The target is the conjugative transfer protein MobI(A/C) from an unclassified Haliea, possibly just one domain of it. Its helices present a surface on which aromatic and aliphatic side chains lie among charged ones. A binder must cover the greasy groups without stranding a charge away from water or a partner.

Target sequence: MTIHDKDPWYQSFRDLIAVEVSALREQTQSQVNYFWQQHHETHATRPYDEWGRLGLRLRDRSVVFGIEWYLNSYYGPRKKRVVVSKAVTLAADRSAKLAEVTSKLKAWELELTQSLEPQFTIVRRQLDEFVKMNLRAQIYVQRKQKLRSTNG

Starting binder, a 90-residue miniprotein: QLLKEIKADMNAYLKFKQRMEQVIEELEAELREVEEEEEEGEDDDDDEEREEEKRRIRRRIAQARQKLQNRQQAWIKAMLALLEELEEEE

Modelled complex:
Amino acid sequence: MTIHDKDPWYQSFRDLIAVEVSALREQTQSQVNYFWQQHHETHATRPYDEWGRLGLRLRDRSVVFGIEWYLNSYYGPRKKRVVVSKAVTLAADRSAKLAEVTSKLKAWELELTQSLEPQFTIVRRQLDEFVKMNLRAQIYVQRKQKLRSTNG
Amino acid sequence: QLLKEIKADMNAYLKFKQRMEQVIEELEAELREVEEEEEEGEDDDDDEEREEEKRRIRRRIAQARQKLQNRQQAWIKAMLALLEELEEEE
């Protein structure tokens, strides 16, 4: 979708939002890498009964990205064991509902969530604002394009 | 008009951001210079002065980053308001 060539503000606006989102993604990816580093170190150095079930990932979307905790559950006998991953849902304030899974976390996992999730909540709220900005600008541009088409 | 205000607000934020990022970069360079100055001398006053200088520079970096974050939040709020007014004018 291209803006009319007489007024390039929309492309500059989109580019500025993309720069801000990219910076947040880089910052957040570093924190995700830190989580997995701790996870792998624990699994490499501690017995199986201290291994964690929690995972963390970034989910790319069209304008922004999501930050998702997930919990692995294991079912069935050892030879036919099935792993089911379930995403932790978000509350209205954009925090992850980690209280719903706390009883299934090891102490080191709980410490990681307490260290990381407040920052993730802040990032999710900021990303929501960028989505709002983009949507409103897009609606304006689409309205102008539609008006030009119907006059044609 | 409102579109002109949107363009001006966007440009003002970009200019402030670039200037602030330059300030932070310069402060980080100053910090590296202080960190690279080493003396193996034991128990002297220069070490205490050097540590105090590092703390001052780190505080200025933190203040500059906070100013940039505050300005970004103000920009987001102002831009959303302008876009809402633009939508209502039509």

All the structures and binding effects described here come from a computational model, with no laboratory measurement behind them. Each mutant is built on the best design so far and compared with it. Mutations always refer to the binder.

## Mutant 1: M10A and L86N

In the starting binder, Met10 on the first helix lies against target Ser12, Phe13 and Leu16, while Leu86 on the second rests on target Tyr140. The predicted effect of replacing both is strongly negative, and the starting design is kept.

The model finds no reliable placement for this mutant. Alanine removes most of the methionine side chain and asparagine is smaller and more polar than leucine, so lost hydrophobic contact is a plausible cause, though either mutation could be responsible.

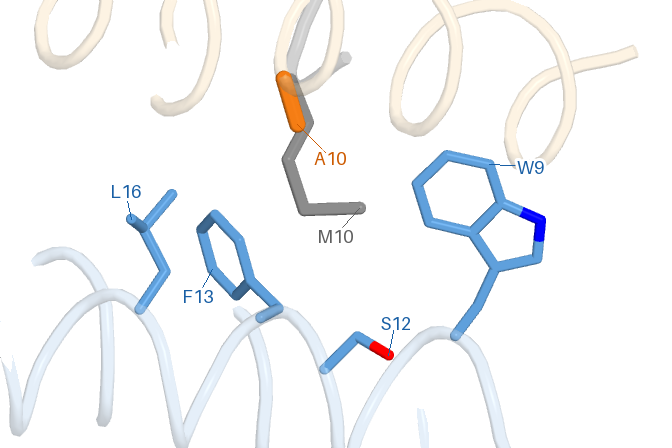
M10A beside target Trp9, Ser12, Phe13 and Leu16, with the old side chain gray, the new one orange and target residues blue. The close-ups each come from a single predicted structure, whose polar contacts are dashed; a bond that most other predictions lack is treated as absent in the text.

## Mutant 2: W75F and E90L

Binder Trp75, on the second helix, touches target Leu16 and Met133. Glu90, at the chain's end, forms a salt bridge with target Lys144. This pair of mutations is predicted to improve binding, and the mutant becomes the best design so far.

Phe75 retains only the Leu16 contact, while Leu90 settles among target Tyr140, Arg143, Lys144 and Leu147. Arginine and lysine have hydrocarbon stems, so even this charged patch can suit a leucine. That packing may outweigh the loss of the salt bridges from binder positions 84 and 90, although W75F could also contribute.

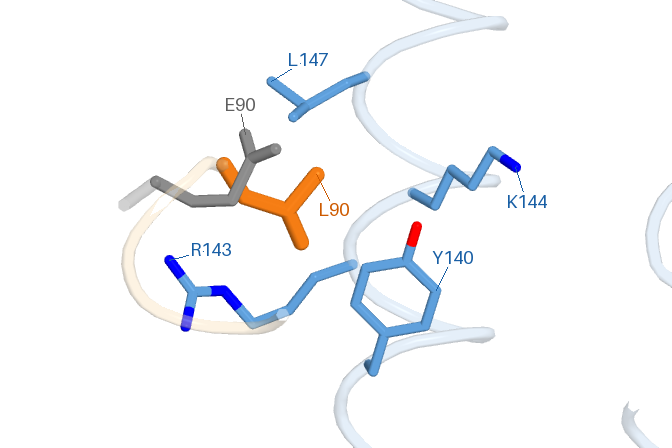
E90L with target Tyr140, Arg143, Lys144 and Leu147.

## Mutant 3: M10L and L86Y

Binder Met10, against target Ser12, Phe13 and Leu16, now becomes leucine, and Leu86, on target Tyr140, becomes tyrosine. Binding is predicted to be severely impaired, so mutant 2 stays in place.

No dependable complex emerges. Both replacements offer nonpolar surface, which suggests that shape matters too: leucine branches where methionine is slender, and tyrosine adds a bulky ring.

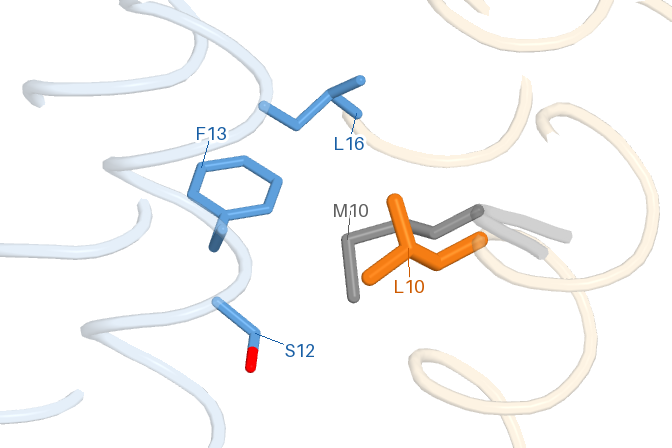
M10L with target Ser12, Phe13 and Leu16.

## Mutant 4: K7N and L86I

Binder Lys7 lies along target Trp9, and Leu86 meets target Tyr140. The predicted effect is negative, and neither mutation is kept.

Ile86 still reaches Tyr140, but Asn7 only grazes Trp9. Losing the lysine's long stem may cost some packing. Both new residues also favor helices less than those they replace.

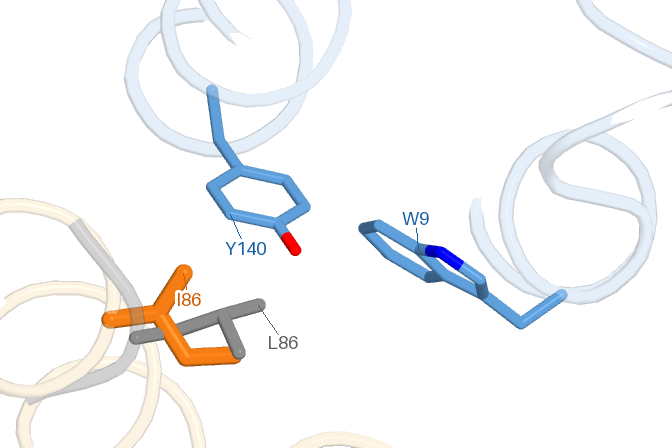
L86I with target Trp9 and Tyr140.

## Mutant 5: L14I and M79W

Binder Leu14 contacts target Leu16, and Met79 sits against target Phe13 and Met133. Together the mutations are predicted to impair binding greatly, and they are dropped.

Ile14 keeps its contact, and Trp79 even adds one to target Trp9. However, binder Leu83 loses target Trp9 and Phe13, and binder Glu87 loses its salt bridge to target Arg143. The large indole may crowd the next helical turn away from the target.

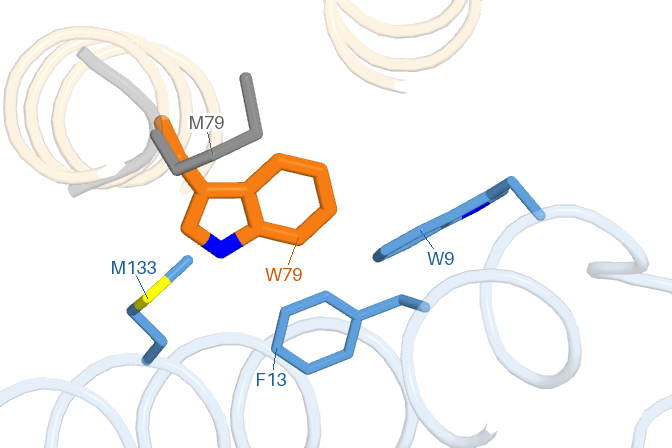
M79W with target Trp9, Phe13 and Met133.

## Mutant 6: Y13V and Q72S

Binder Tyr13 lies against target Glu20 and hydrogen bonds to it. From the other helix, Gln72 hydrogen bonds to target Glu20 and Gln126. Shortening both has a large negative predicted effect, leaving mutant 2 ahead.

Val13 makes no lasting contact, Ser72 holds only Glu20, and the binder shifts, separating its Met10 from target Phe13. The long polar side chains probably help fix the position of the helices.

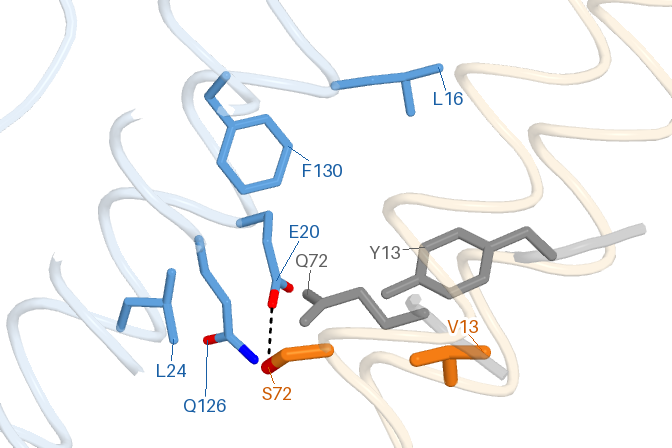
Q72S and Y13V with target Leu16, Glu20, Leu24, Gln126 and Phe130.

## Mutant 7: M10F and L80E

Binder Met10 covers target Ser12, Phe13 and Leu16, while Leu80 leans on target Lys132 and Met133. Predicted binding is essentially unchanged, and the mutations are not adopted.

Phe10 keeps target Phe13 and Leu16 and extends to Ile17 and Phe130. Glu80 merely brushes target Arg136, and binder Tyr13 lets go of target Glu20. Gains and losses may cancel. Position 10 can evidently hold a flat ring, so bulk alone is unlikely to explain mutant 3.

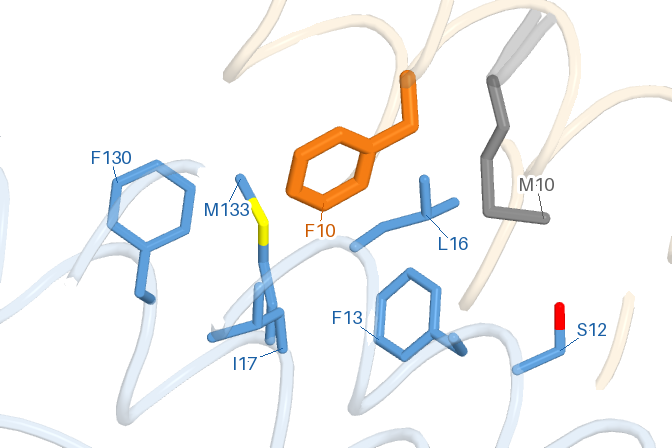
M10F with target Ser12, Phe13, Leu16, Ile17, Phe130 and Met133.

## Mutant 8: Q72T and L83T

Binder Gln72 bridges target Glu20 and Gln126, and Leu83 nestles among target Trp9, Phe13, Met133, Arg136 and Ala137. Threonine at both positions is predicted to impair binding, and the mutant is set aside.

Thr72 hardly reaches Glu20, and Thr83 retains only Phe13 and Arg136. Threonine seems too short for either job, whether spanning a polar gap or filling a hydrophobic hollow.

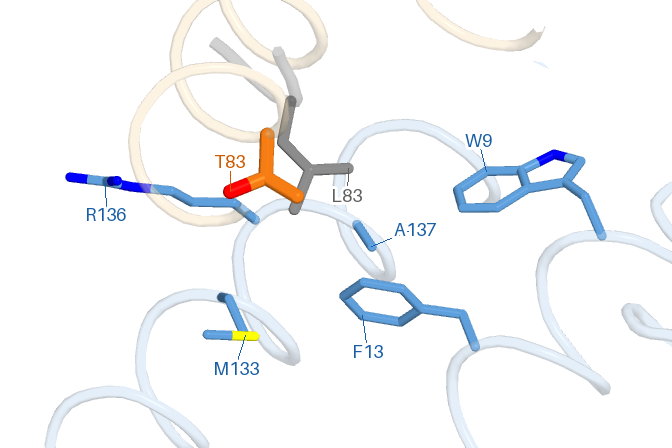
L83T with target Trp9, Phe13, Met133, Arg136 and Ala137.

## Mutant 9: E33R and F75S

Binder Glu33, on the first helix, has no persistent target contact, whereas Phe75 rests on target Leu16. The predicted effect is sharply negative, and mutant 2 is retained.

The model cannot dock this binder with confidence. F75S is the likelier cause, since serine cannot replace a ring against leucine, but the charge reversal at position 33 is not tested separately.

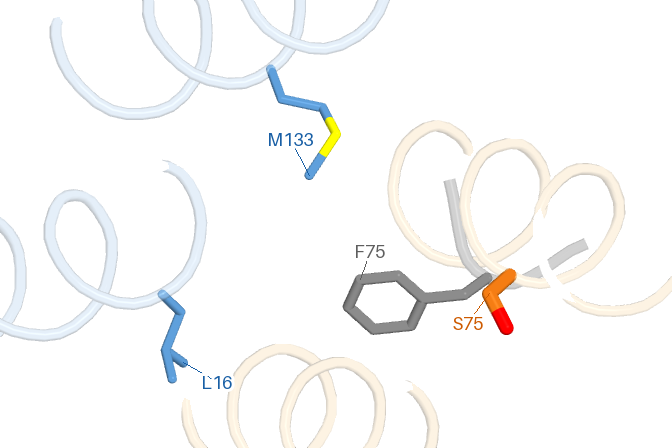
F75S with target Leu16 and Met133.

## Mutant 10: L3P and L86E

Near the binder's two ends, Leu3 touches target Trp9 and Leu86 touches target Tyr140. The predicted effect is neutral, so the best design so far is unchanged.

Pro3 and Glu86 keep the same partners. Proline is often tolerated in a helix's first turn, and glutamate can lay its methylene groups against a ring. Position 86 therefore need not be hydrophobic, which points tentatively to the Met10 mutations in mutants 1 and 3.

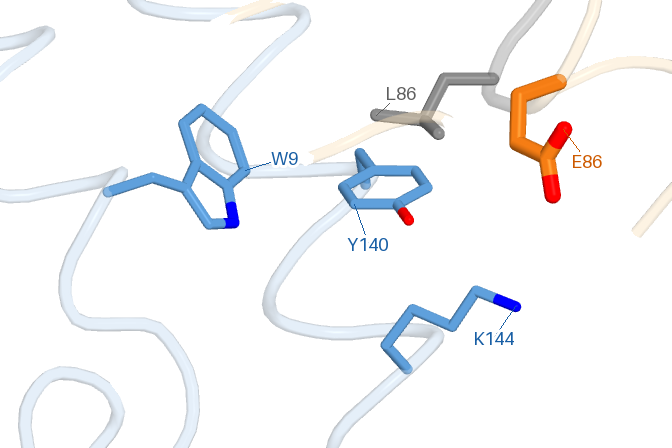
L86E with target Trp9, Tyr140 and Lys144.

## Mutant 11: L3D and L80R

Here charges replace binder Leu3, on target Trp9, and Leu80, on target Lys132 and Met133. Predicted binding hardly moves, and neither mutation is carried forward.

Asp3 still meets Trp9. Arg80 preserves the leucine's contacts and adds a salt bridge to target Glu129, but brings its positive charge near Lys132. Attraction and repulsion may offset each other.

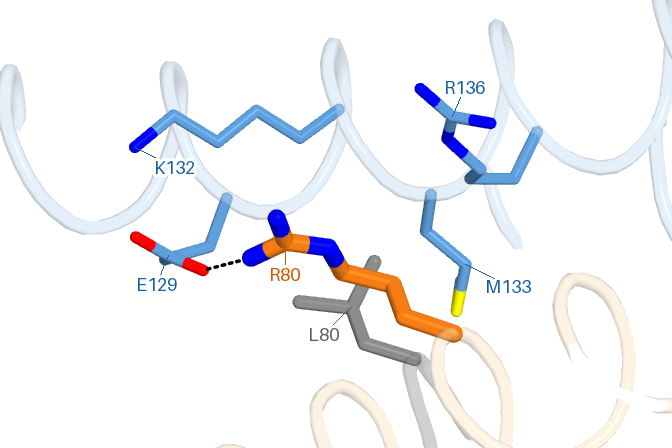
L80R with target Glu129, Lys132, Met133 and Arg136.

## Mutant 12: Q72H and M79N

Binder Gln72 hydrogen bonds to target Glu20 and Gln126, and Met79 contacts target Phe13 and Met133. The model predicts a major impairment of binding, and both mutations are discarded.

The mutant has no convincing bound position. Asparagine places an amide against nonpolar groups, and histidine may lack the reach and flexibility to link both polar partners. Either could account for the loss.

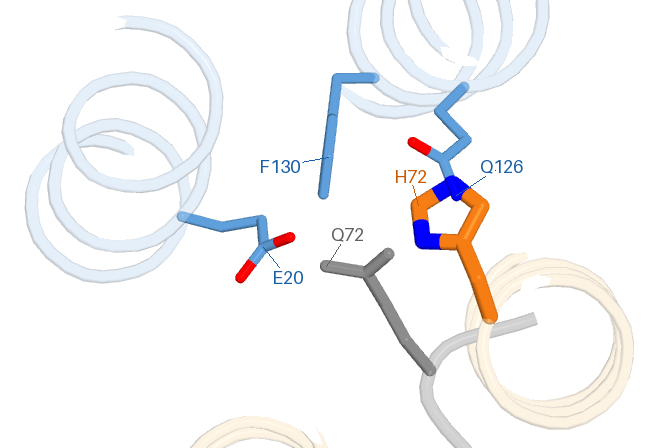
Q72H with target Glu20, Gln126 and Phe130.

## Mutant 13: Q66N and Q72R

Binder Gln66, on the second helix, makes no sustained target contact, while Gln72 links target Glu20 and Gln126. The predicted effect is positive, and this mutant replaces mutant 2 as the best design so far.

Asn66 remains out of contact. Arg72 forms a salt bridge with Glu20, keeps the Gln126 hydrogen bond, and lies against Gln126 and target Phe130. Nearby, binder Gln69 engages target Gln119 and Ile122, and binder Gln73 bonds to Gln126. Arginine is the probable source of the gain, offering charge and reach that serine, threonine and histidine do not match, though Q66N may contribute.

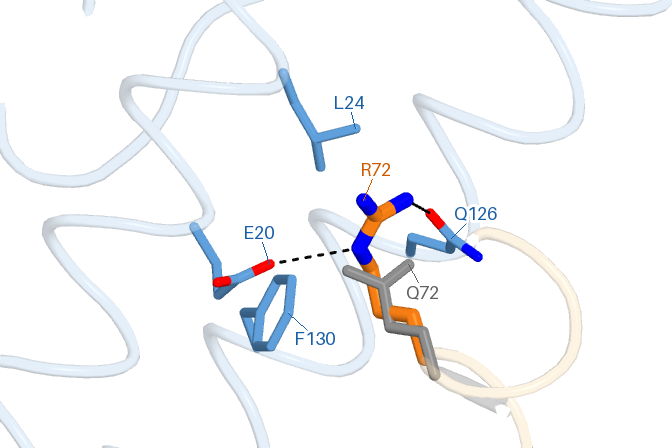
Q72R with target Glu20, Leu24, Gln126 and Phe130.

## Mutant 14: L83F and L90F

Binder Leu83 sits among target Phe13, Met133, Arg136 and Ala137, and Leu90 among target Tyr140, Arg143, Lys144 and Leu147. Enlarging both is predicted to impair binding substantially, so the leucines stay.

Phe83 gains target Trp9 but loses Met133, and Phe90 loses Lys144. Between them, binder Glu87 parts from Arg143. One or both rings may be too large to let this end of the helix seat properly.

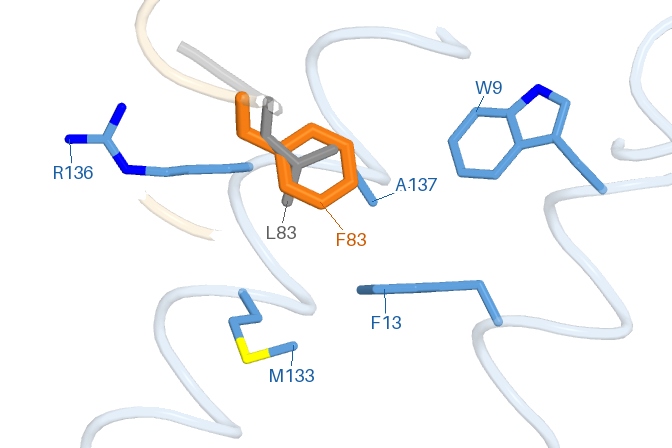
L83F with target Trp9, Phe13, Met133, Arg136 and Ala137.

## Mutant 15: R65L and E87F

Binder Arg65, on the second helix, has no stable target partner, while Glu87 forms salt bridges with target Arg136 and Arg143. There is little predicted effect, and mutant 13 is kept.

Leu65 is likewise unengaged, and Phe87 lies against target Ile139 and Arg143. Nonpolar contact apparently can stand in for these salt bridges.

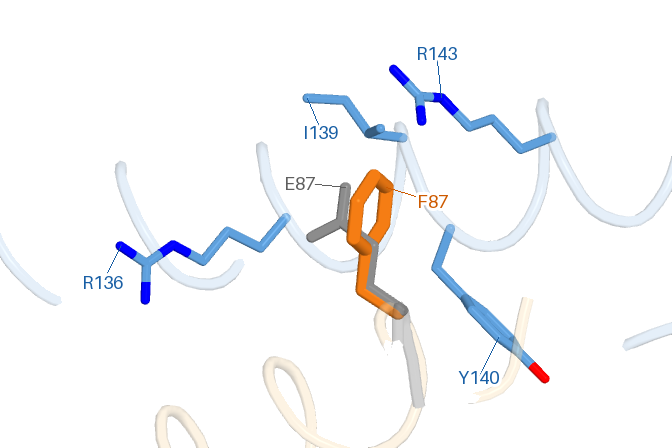
E87F with target Arg136, Ile139, Tyr140 and Arg143.

## Mutant 16: I6Y and Y13N

Binder Ile6 only skims target Trp9 and Phe13, whereas Tyr13 both touches and hydrogen bonds to target Glu20. The predicted effect is heavily negative, and the mutant is not pursued.

Neither new residue holds a target contact, and binder Met10 and Leu14 lose contacts too. The resemblance to mutant 6 suggests that Tyr13 helps seat the first helix, although both mutants carry a second mutation.

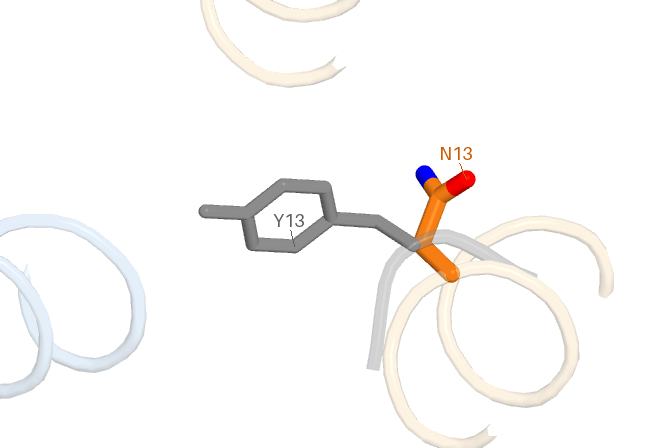
Y13N, with the earlier binder superimposed on the mutant's pose and no target residue near enough to draw.

## Mutant 17: R32K and R65L

Neither binder Arg32, on the first helix, nor Arg65 has a steady hold on the target. Binding is predicted to stay about the same, and mutant 13 stands.

Lys32 and Leu65 also stay clear of the interface, which probably explains the indifference.

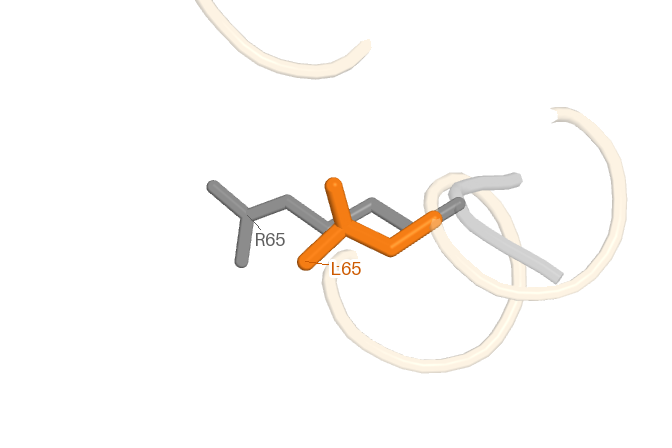
R65L, with no target residue close enough to draw.

## Mutant 18: E28F and R65L

Binder Glu28, on the first helix, and Arg65 both lack lasting target contacts. Hydrophobic replacements have a negligible predicted effect and are not kept.

Neither Phe28 nor Leu65 finds a partner, so the added nonpolar surface appears to go unused. Binder Glu87 loses its salt bridge to target Arg143, for no reason evident from the contacts.

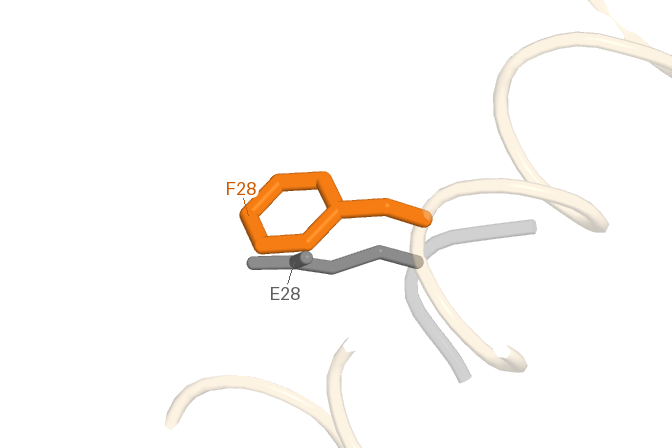
E28F, with no target residue within drawing range.

## What the target asks of a binder

The best design overall is mutant 13, carrying Q66N, Q72R, W75F and E90L. Its interface is modelled with confidence, and it is predicted to bind far better than the starting design.

Final sequence: QLLKEIKADMNAYLKFKQRMEQVIEELEAELREVEEEEEEGEDDDDDEEREEEKRRIRRRIAQARNKLQNRRQAFIKAMLALLEELEEEL

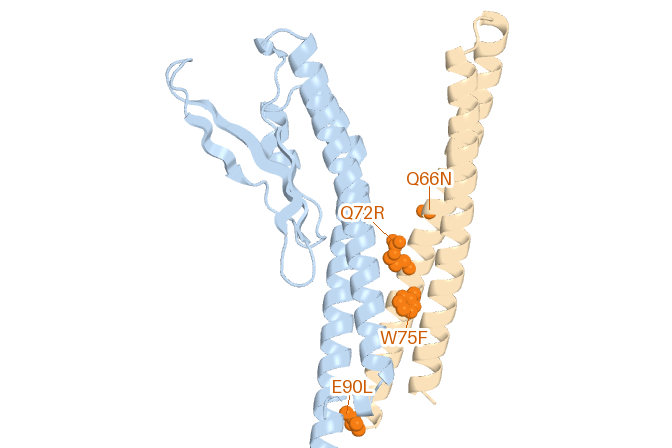
The final complex, with the target pale blue, the binder pale orange and side chains that differ from the start as orange spheres.

The predictions favor a fitted hydrophobic core against target Phe13, Leu16 and Met133. In the binder, this means methionine or possibly phenylalanine at position 10, an aromatic ring at 75, methionine at 79 and leucine at 83, supported by Leu14 and Ile76. At one end, they favor long polar side chains around target Glu20 and Gln126, supplied by binder Tyr13, Lys17 and Arg72. At the other, they favor binder Leu90 against target Tyr140 and Leu147 and the neighboring basic side chains.

Binder positions 3, 80, 86 and 87 accept some quite different chemistry, and mutations away from the interface offer no clear predicted gain. The changes to avoid are short side chains at 13 and 72, small or polar ones in the core, leucine at 10, and large rings at 79 or at 83 and 90 together. Because every mutation is tested with a partner, these preferences for individual positions remain inferences.